Target, a DUF1858 domain-containing protein from Clostridia: MLIQSNMTLLSIVGEYPQTESVFREYDDVVGDCLLCKNLFDTVEFVSKEYPIDEEDLLCKLNEAVEKDVPQDF

Starting binder, a nanobody of 123 residues: QVQLVESGGGLAKPGGSLRLSCVATGTIFGVKFLGWYRQAPGKDRELVAEIFLRSVITYADSVKGRFTISRDDAKNAVYLQMSDLKSEDTAVYYCNIKDYDIYAPPPEATDYWGQGTRVTVSS

The site on the target combined the helical residues L10, S11, V13, G14, E15, P17, E20, R24, L35 and C36 with the loop residues L39 and F40. It offered a largely nonpolar surface, along with the charged groups of E15, E20 and R24. All structures and binding outcomes described here were computed, and none was measured. Residues are numbered sequentially along each chain rather than by an antibody scheme, and every mutation was in the binder.

In the starting model, CDR1 placed V31 against target G14 and F33 against target L39. From CDR2, F52, L53 and V56 covered nonpolar surface, while S55 hydrogen-bonded to target E20 and R24. From CDR3, Y100 and I102 lay against target L10 and its surroundings, and Y103 hydrogen-bonded to target E15. This design served as the first lead.

## Round 1: F52V, L53R, Y103K

The F52V, L53R, Y103K variant was predicted to be a worse binder than the current lead, and was set aside. It could not be placed reliably on the target, so its contacts were unknown. Valine may have been too small to replace a ring spanning target L10, V13 and L39. Arginine and lysine might have paired with target E20 and E15, but no net benefit appeared.

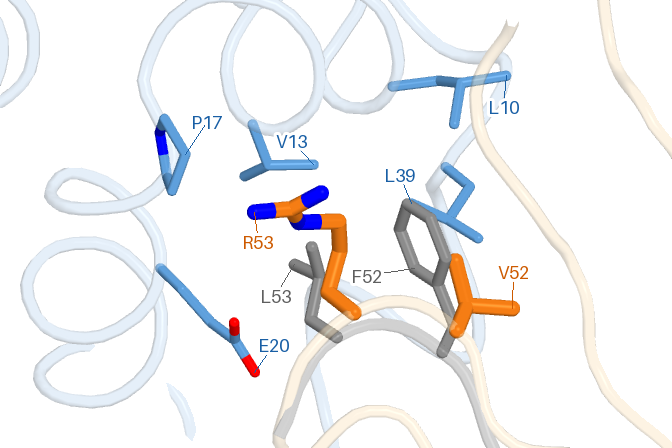
L53R and F52V near target L10, V13, E20 and L39, with old side chains in gray, new ones in orange and target residues in blue. Each close-up shows one of several predicted models, with close polar atoms joined by dashes; the text counts only contacts that most of the models share.

## Round 2: F52L, L53D, I102V

Following F52L, L53D and I102V, the complex showed greatly impaired predicted binding. No dependable structure emerged. F52L and I102V both trimmed side chains that had lain against target L10, while L53D put a negative charge where leucine had met target V13 and the acidic E20. Lost packing and repulsion were both plausible causes.

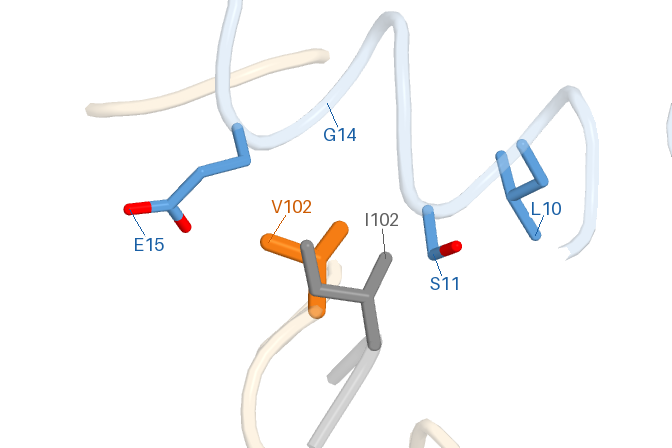
I102V near target L10, S11, G14 and E15, with the variant laid onto the earlier complex.

## Round 3: F52D

The F52D change seemed to hurt predicted binding badly, and left the binder's position uncertain. As a single mutation, it tested CDR2 position 52 directly. Phenylalanine had covered target L10, V13 and L39. Aspartate is short and charged, and nonpolar neighbours cannot replace the water it sheds on burial, which probably explained the loss.

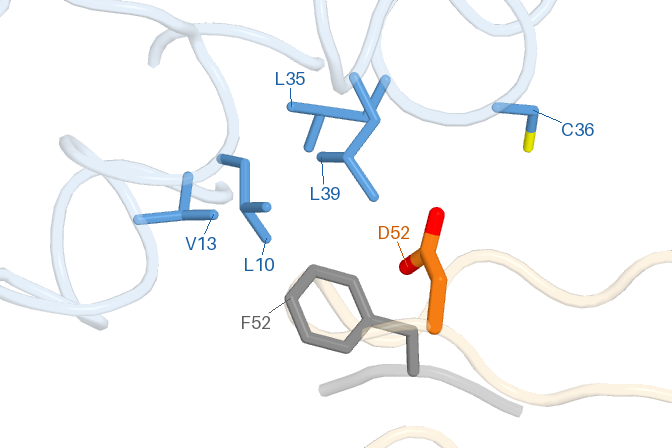
F52D near target L10, V13 and L39, with the variant superimposed on the earlier complex.

## Round 4: S55Y, Y100K, I102Y

Once S55Y, Y100K and I102Y were made, the predicted interaction was severely undermined. The modelling settled on no clear arrangement. Tyrosine at 55 was probably too long to reproduce serine's hydrogen bonds to target E20 and R24. In CDR3, lysine brought charge to the position facing target L10 and F40, and tyrosine at 102 may have crowded the helix.

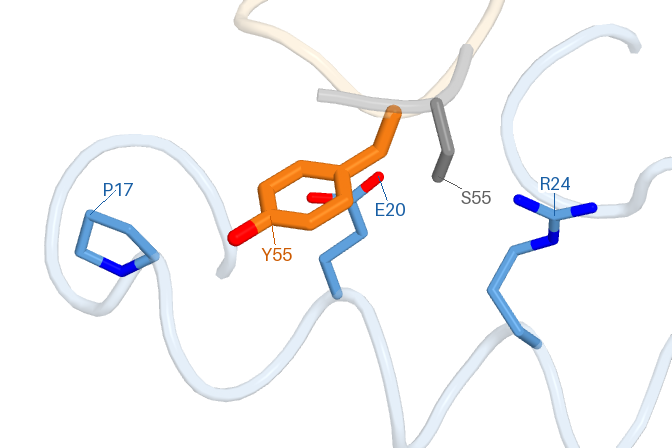
S55Y near target P17, E20 and R24, with the variant overlaid on the earlier complex.

## Round 5: L53Q, R54N, S55R

With L53Q, R54N and S55R in place, predicted binding was weaker than for the current lead. This rewritten CDR2 gave no trustworthy complex. R54 had only grazed target E20, but L53 had rested against target V13 and E20. Arginine at 55 removed the serine hydroxyl and may have been repelled by target R24, although the three effects could not be separated.

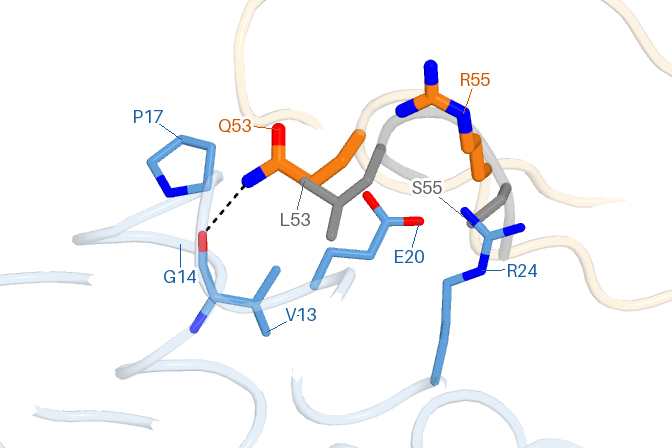
S55R and L53Q near target V13, E20 and R24.

## Round 6: V31A, S55T, P107I

In a word, the prediction for V31A, S55T and P107I was neutral, and the starting design remained the lead. Threonine kept a hydroxyl at the same reach as serine, preserving the hydrogen bonds to target E20 and R24 while adding packing against E20. A31 largely withdrew from target G14, and I107 in CDR3 made fuller contact with target L10 than proline had. Small gains and losses may have cancelled.

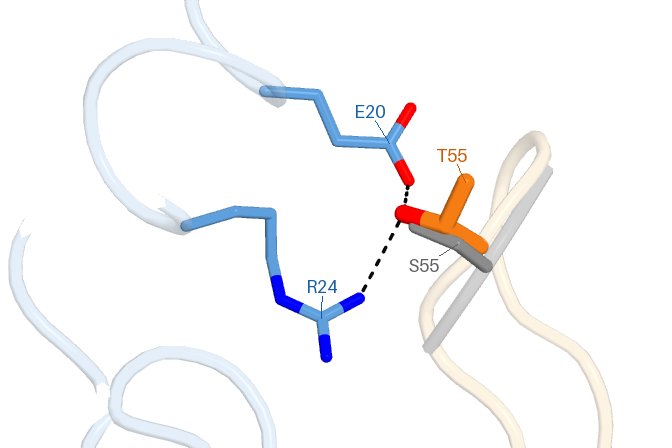
S55T beside target E20 and R24.

## Round 7: I28L, L53G, S55T

The I28L, L53G, S55T variant was predicted to be a better binder and became the current lead. T55 again kept the hydrogen bonds to target E20 and R24, and CDR1 position 28 made no lasting contact before or after. Glycine at 53 gave up leucine's packing, while binder V31 gained contacts with target V13 and P17. Removing the leucine may have let CDR1 settle closer, but no single mutation could be credited.

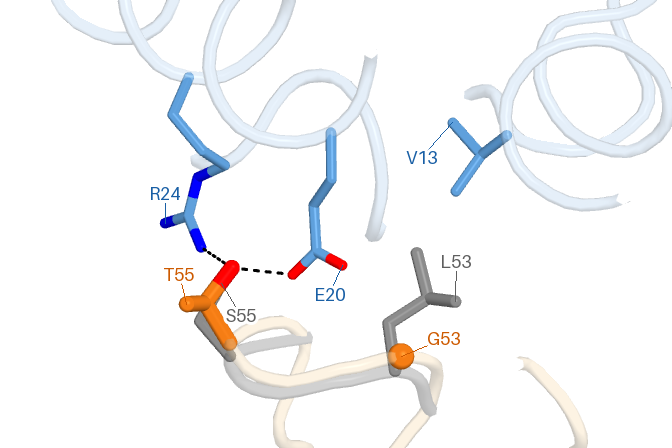
S55T and L53G near target V13, E20 and R24.

## Round 8: G53N, T55Y, V56Y

Following G53N, T55Y and V56Y, modelled binding was greatly impaired. The variant found no convincing placement. G53 had scarcely reached target E20, whereas T55 had bonded to E20 and R24, and V56 had fitted against target L35 and C36. Two adjacent tyrosines probably demanded more room than this part of the site offered.

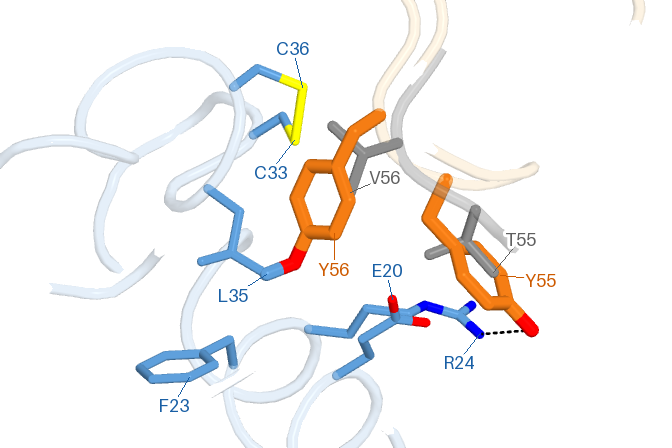
V56Y and T55Y near target E20, R24, L35 and C36.

## Round 9: F29W, V31G, P106I

The F29W, V31G and P106I changes seemed to help predicted binding greatly, and all were carried forward. In CDR1, W29 reached target P17, which phenylalanine had not steadily touched. G31 gave up valine's packing on target V13, G14 and P17, and only brushed L10 and G14. Position 106 in CDR3 stayed clear of the target.

Elsewhere, binder Y103 gained packing against target E15, while the T55 backbone bond to target R24 and the I102 contact with target L10 disappeared. This mixed balance did not readily explain so large a gain, though glycine may have let the loops seat differently.

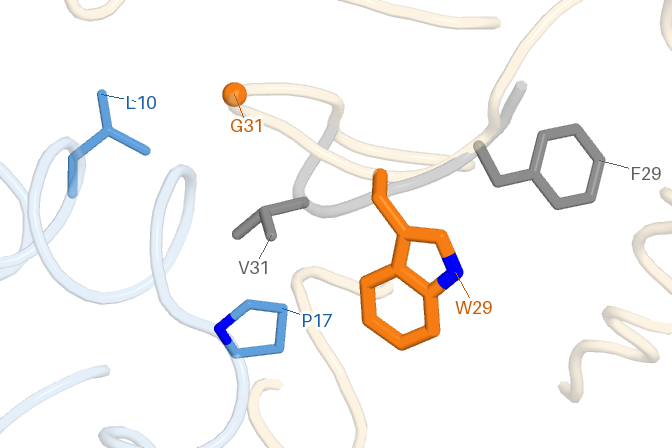
V31G and F29W near target L10 and P17, with the old binder laid onto the new complex.

## Round 10: G53H

Once G53H was made, the predicted interaction was strengthened, and this variant became the current lead. Where glycine had only skimmed target E20, the histidine ring lay against target V13 and P17. Binder W29 lost its own contact with P17. Histidine apparently covered this nonpolar patch well enough to outweigh that loss.

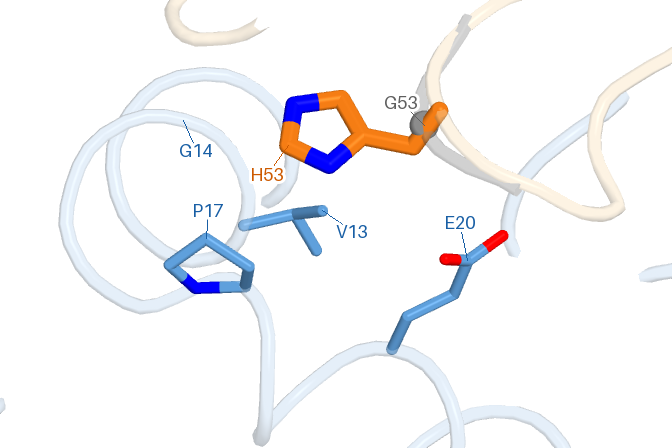
G53H near target V13, G14, P17 and E20.

## Round 11: G31Y, V56W, I102V

With G31Y, V56W and I102V in place, predicted binding was far weaker than for the current lead. No credible complex was obtained. Large rings replaced a glycine near target L10 and a valine against target L35 and C36, so crowding was a likely cause. I102V also shortened the side chain lying along target L10, S11, G14 and E15.

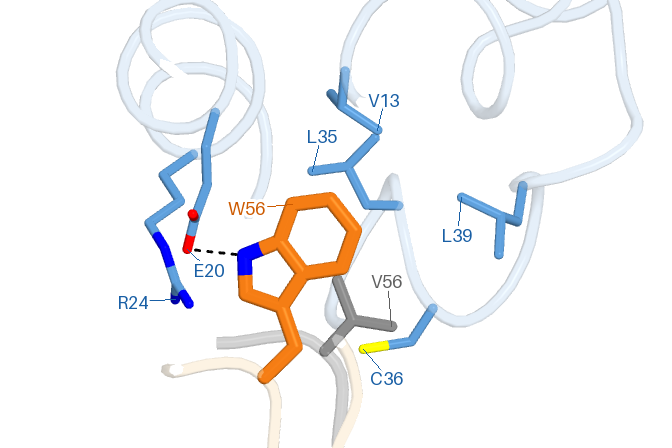
V56W near target L35, C36 and L39.

## Round 12: G31T

The prediction for G31T, put briefly, was much worse. Threonine made firmer contact with target L10 than glycine had, but binder I102 lost target G14 and E15, and binder Y103 lost its packing on E15. A local gain in CDR1 thus came with wider losses in CDR3, as though the added side chain had propped that loop away from the helix.

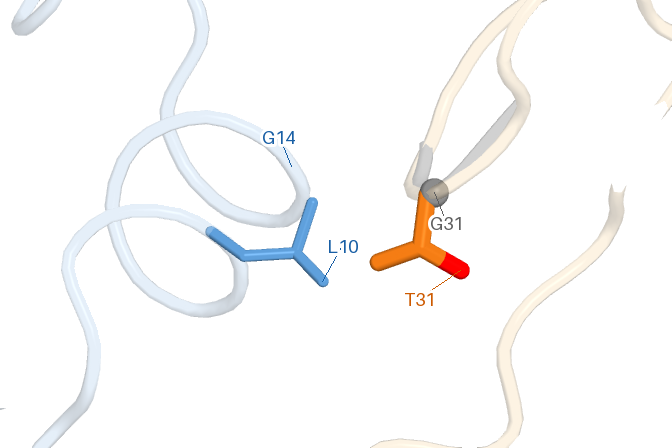
G31T beside target L10 and G14.

## Round 13: W29Y, H53L, R54S

The W29Y, H53L, R54S variant was predicted to be a far worse binder than the current lead. Position 29 had no persistent contact with either ring. Leucine at 53 touched target V13 and E20 but left P17 uncovered, and S54 bonded to E20 through its side chain where R54 had used its backbone. Binder F33 also lost target L10. Poorer nonpolar coverage may have been responsible.

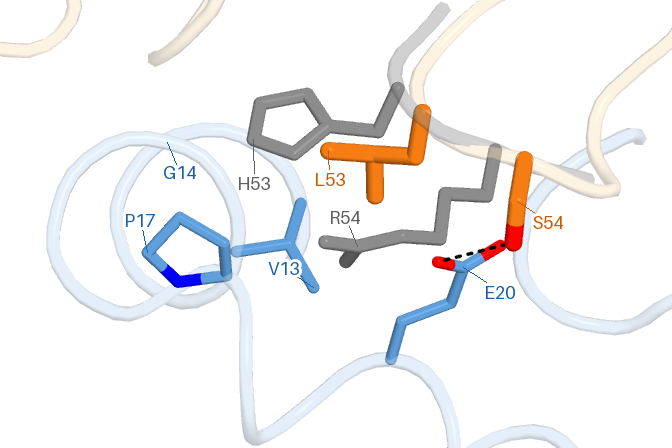
H53L and R54S near target V13, P17 and E20.

## Round 14: G31A

Following G31A, the complex showed impaired predicted binding, though less so than with threonine. Alanine also pressed against target L10. Again binder I102 lost target G14 and E15, and this time binder Y103 lost its hydrogen bond to E15. Even one methyl group appeared to disturb CDR3, suggesting that glycine suited this lead by taking up no room.

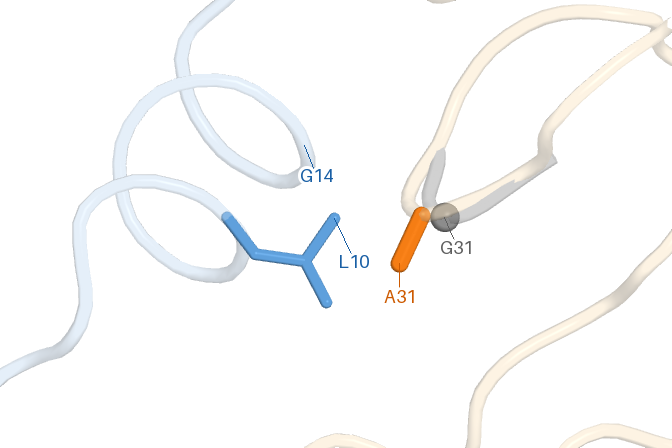
G31A beside target L10 and G14.

## Round 15: F33Y

The F33Y change seemed to hurt predicted binding severely. In the current lead, this CDR1 phenylalanine touched target L10, L39 and F40, whereas tyrosine kept only L39. The added hydroxyl probably found neither space nor a polar partner among these side chains, and so displaced the ring.

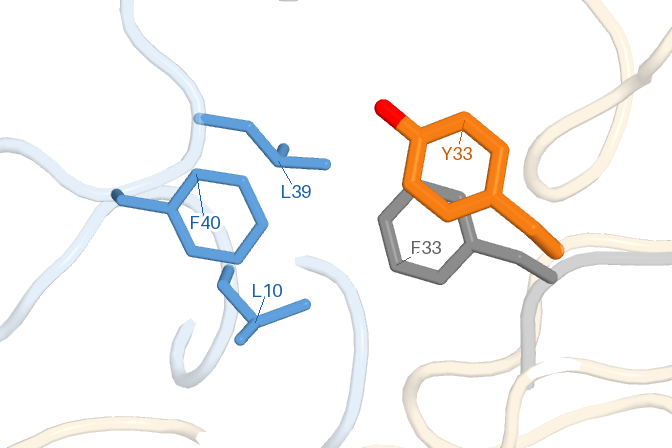
F33Y near target L10, L39 and F40.

## Round 16: G31F, F52Y, H53Y

Once G31F, F52Y and H53Y were made, the predicted interaction was badly undermined. The binder's placement was too uncertain to assign contacts. Phenylalanine was a large addition at 31, where even alanine had been unfavorable. F52Y also directed a hydroxyl toward target L10, V13 and L39, and H53Y enlarged the ring beside target V13 and P17. Any of these could have contributed.

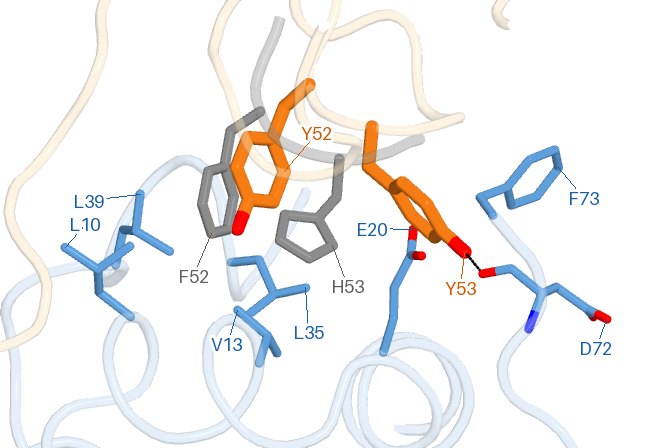
F52Y and H53Y near target L10, V13, E20 and L39.

## Round 17: T55H, V56H, I57M

With T55H, V56H and I57M in place, modelled binding was far weaker than for the current lead. H55 kept the backbone bond to target E20 but lost threonine's side-chain bonds to E20 and R24. H56 gained a bond to E20 while leaving target C36, and M57 lost isoleucine's faint contact with C36. Binder F33 also lost target L10, and binder Y103 its packing on target E15. The new hydrogen bond apparently could not compensate.

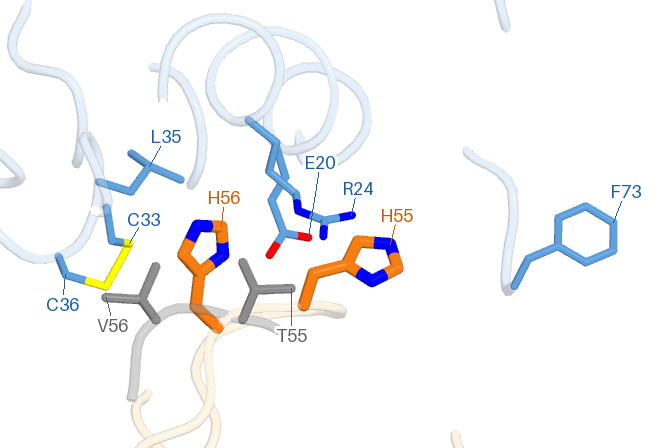
V56H and T55H near target E20, R24, L35 and C36.

## Round 18: Y100F

In short, the prediction for Y100F was much worse. Both rings lay against target L10 and F40, so the contacts did not explain the result. The tyrosine hydroxyl may have helped to shape CDR3 or kept an exposed ring edge compatible with water.

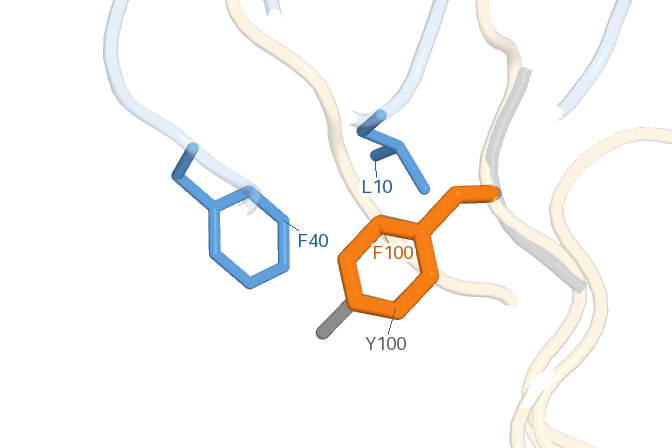
Y100F beside target L10 and F40.

## The final design

The best design overall came from round 10. It carried I28L, F29W, V31G, L53H, S55T and P106I, gave a confidently modelled interface, and was predicted to bind far better than the starting nanobody.

Final sequence: QVQLVESGGGLAKPGGSLRLSCVATGTLWGGKFLGWYRQAPGKDRELVAEIFHRTVITYADSVKGRFTISRDDAKNAVYLQMSDLKSEDTAVYYCNIKDYDIYAPIPEATDYWGQGTRVTVSS

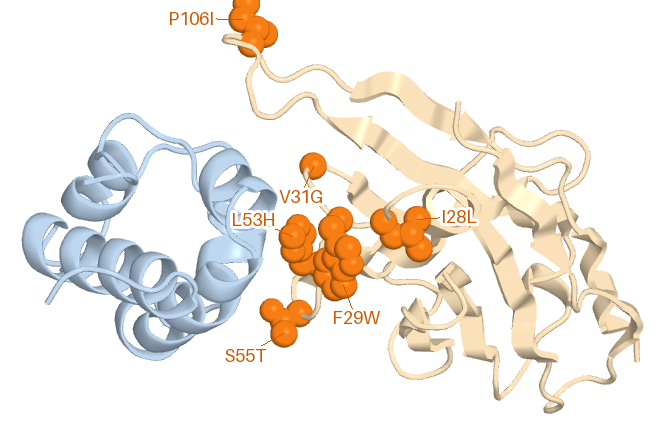
The whole final complex, with the target in pale blue, the binder in pale orange and side chains that differ from the start as orange spheres.

The predictions favored a nonpolar centre, with binder F33 and F52 covering target L10 and L39, and Y100 and P107 meeting target F40. Single mutations argued against charge at 52, against adding a hydroxyl at 33 and against removing one at 100. They also favored histidine over glycine at 53, facing target V13 and P17, and glycine over alanine or threonine at 31, apparently so that binder I102 and Y103 could stay against the helix at target G14 and E15.

At the polar edge, the predictions favored a short hydroxyl-bearing residue at binder position 55 for target E20 and R24, supported by the R54 backbone, with compact V56 against target L35 and C36. Bulky replacements at 55 and 56 consistently fared poorly, although they were tested only alongside other mutations. Above all, the predictions favored leaving all three loops seated together, and disfavored bulk that gained one contact at the expense of others.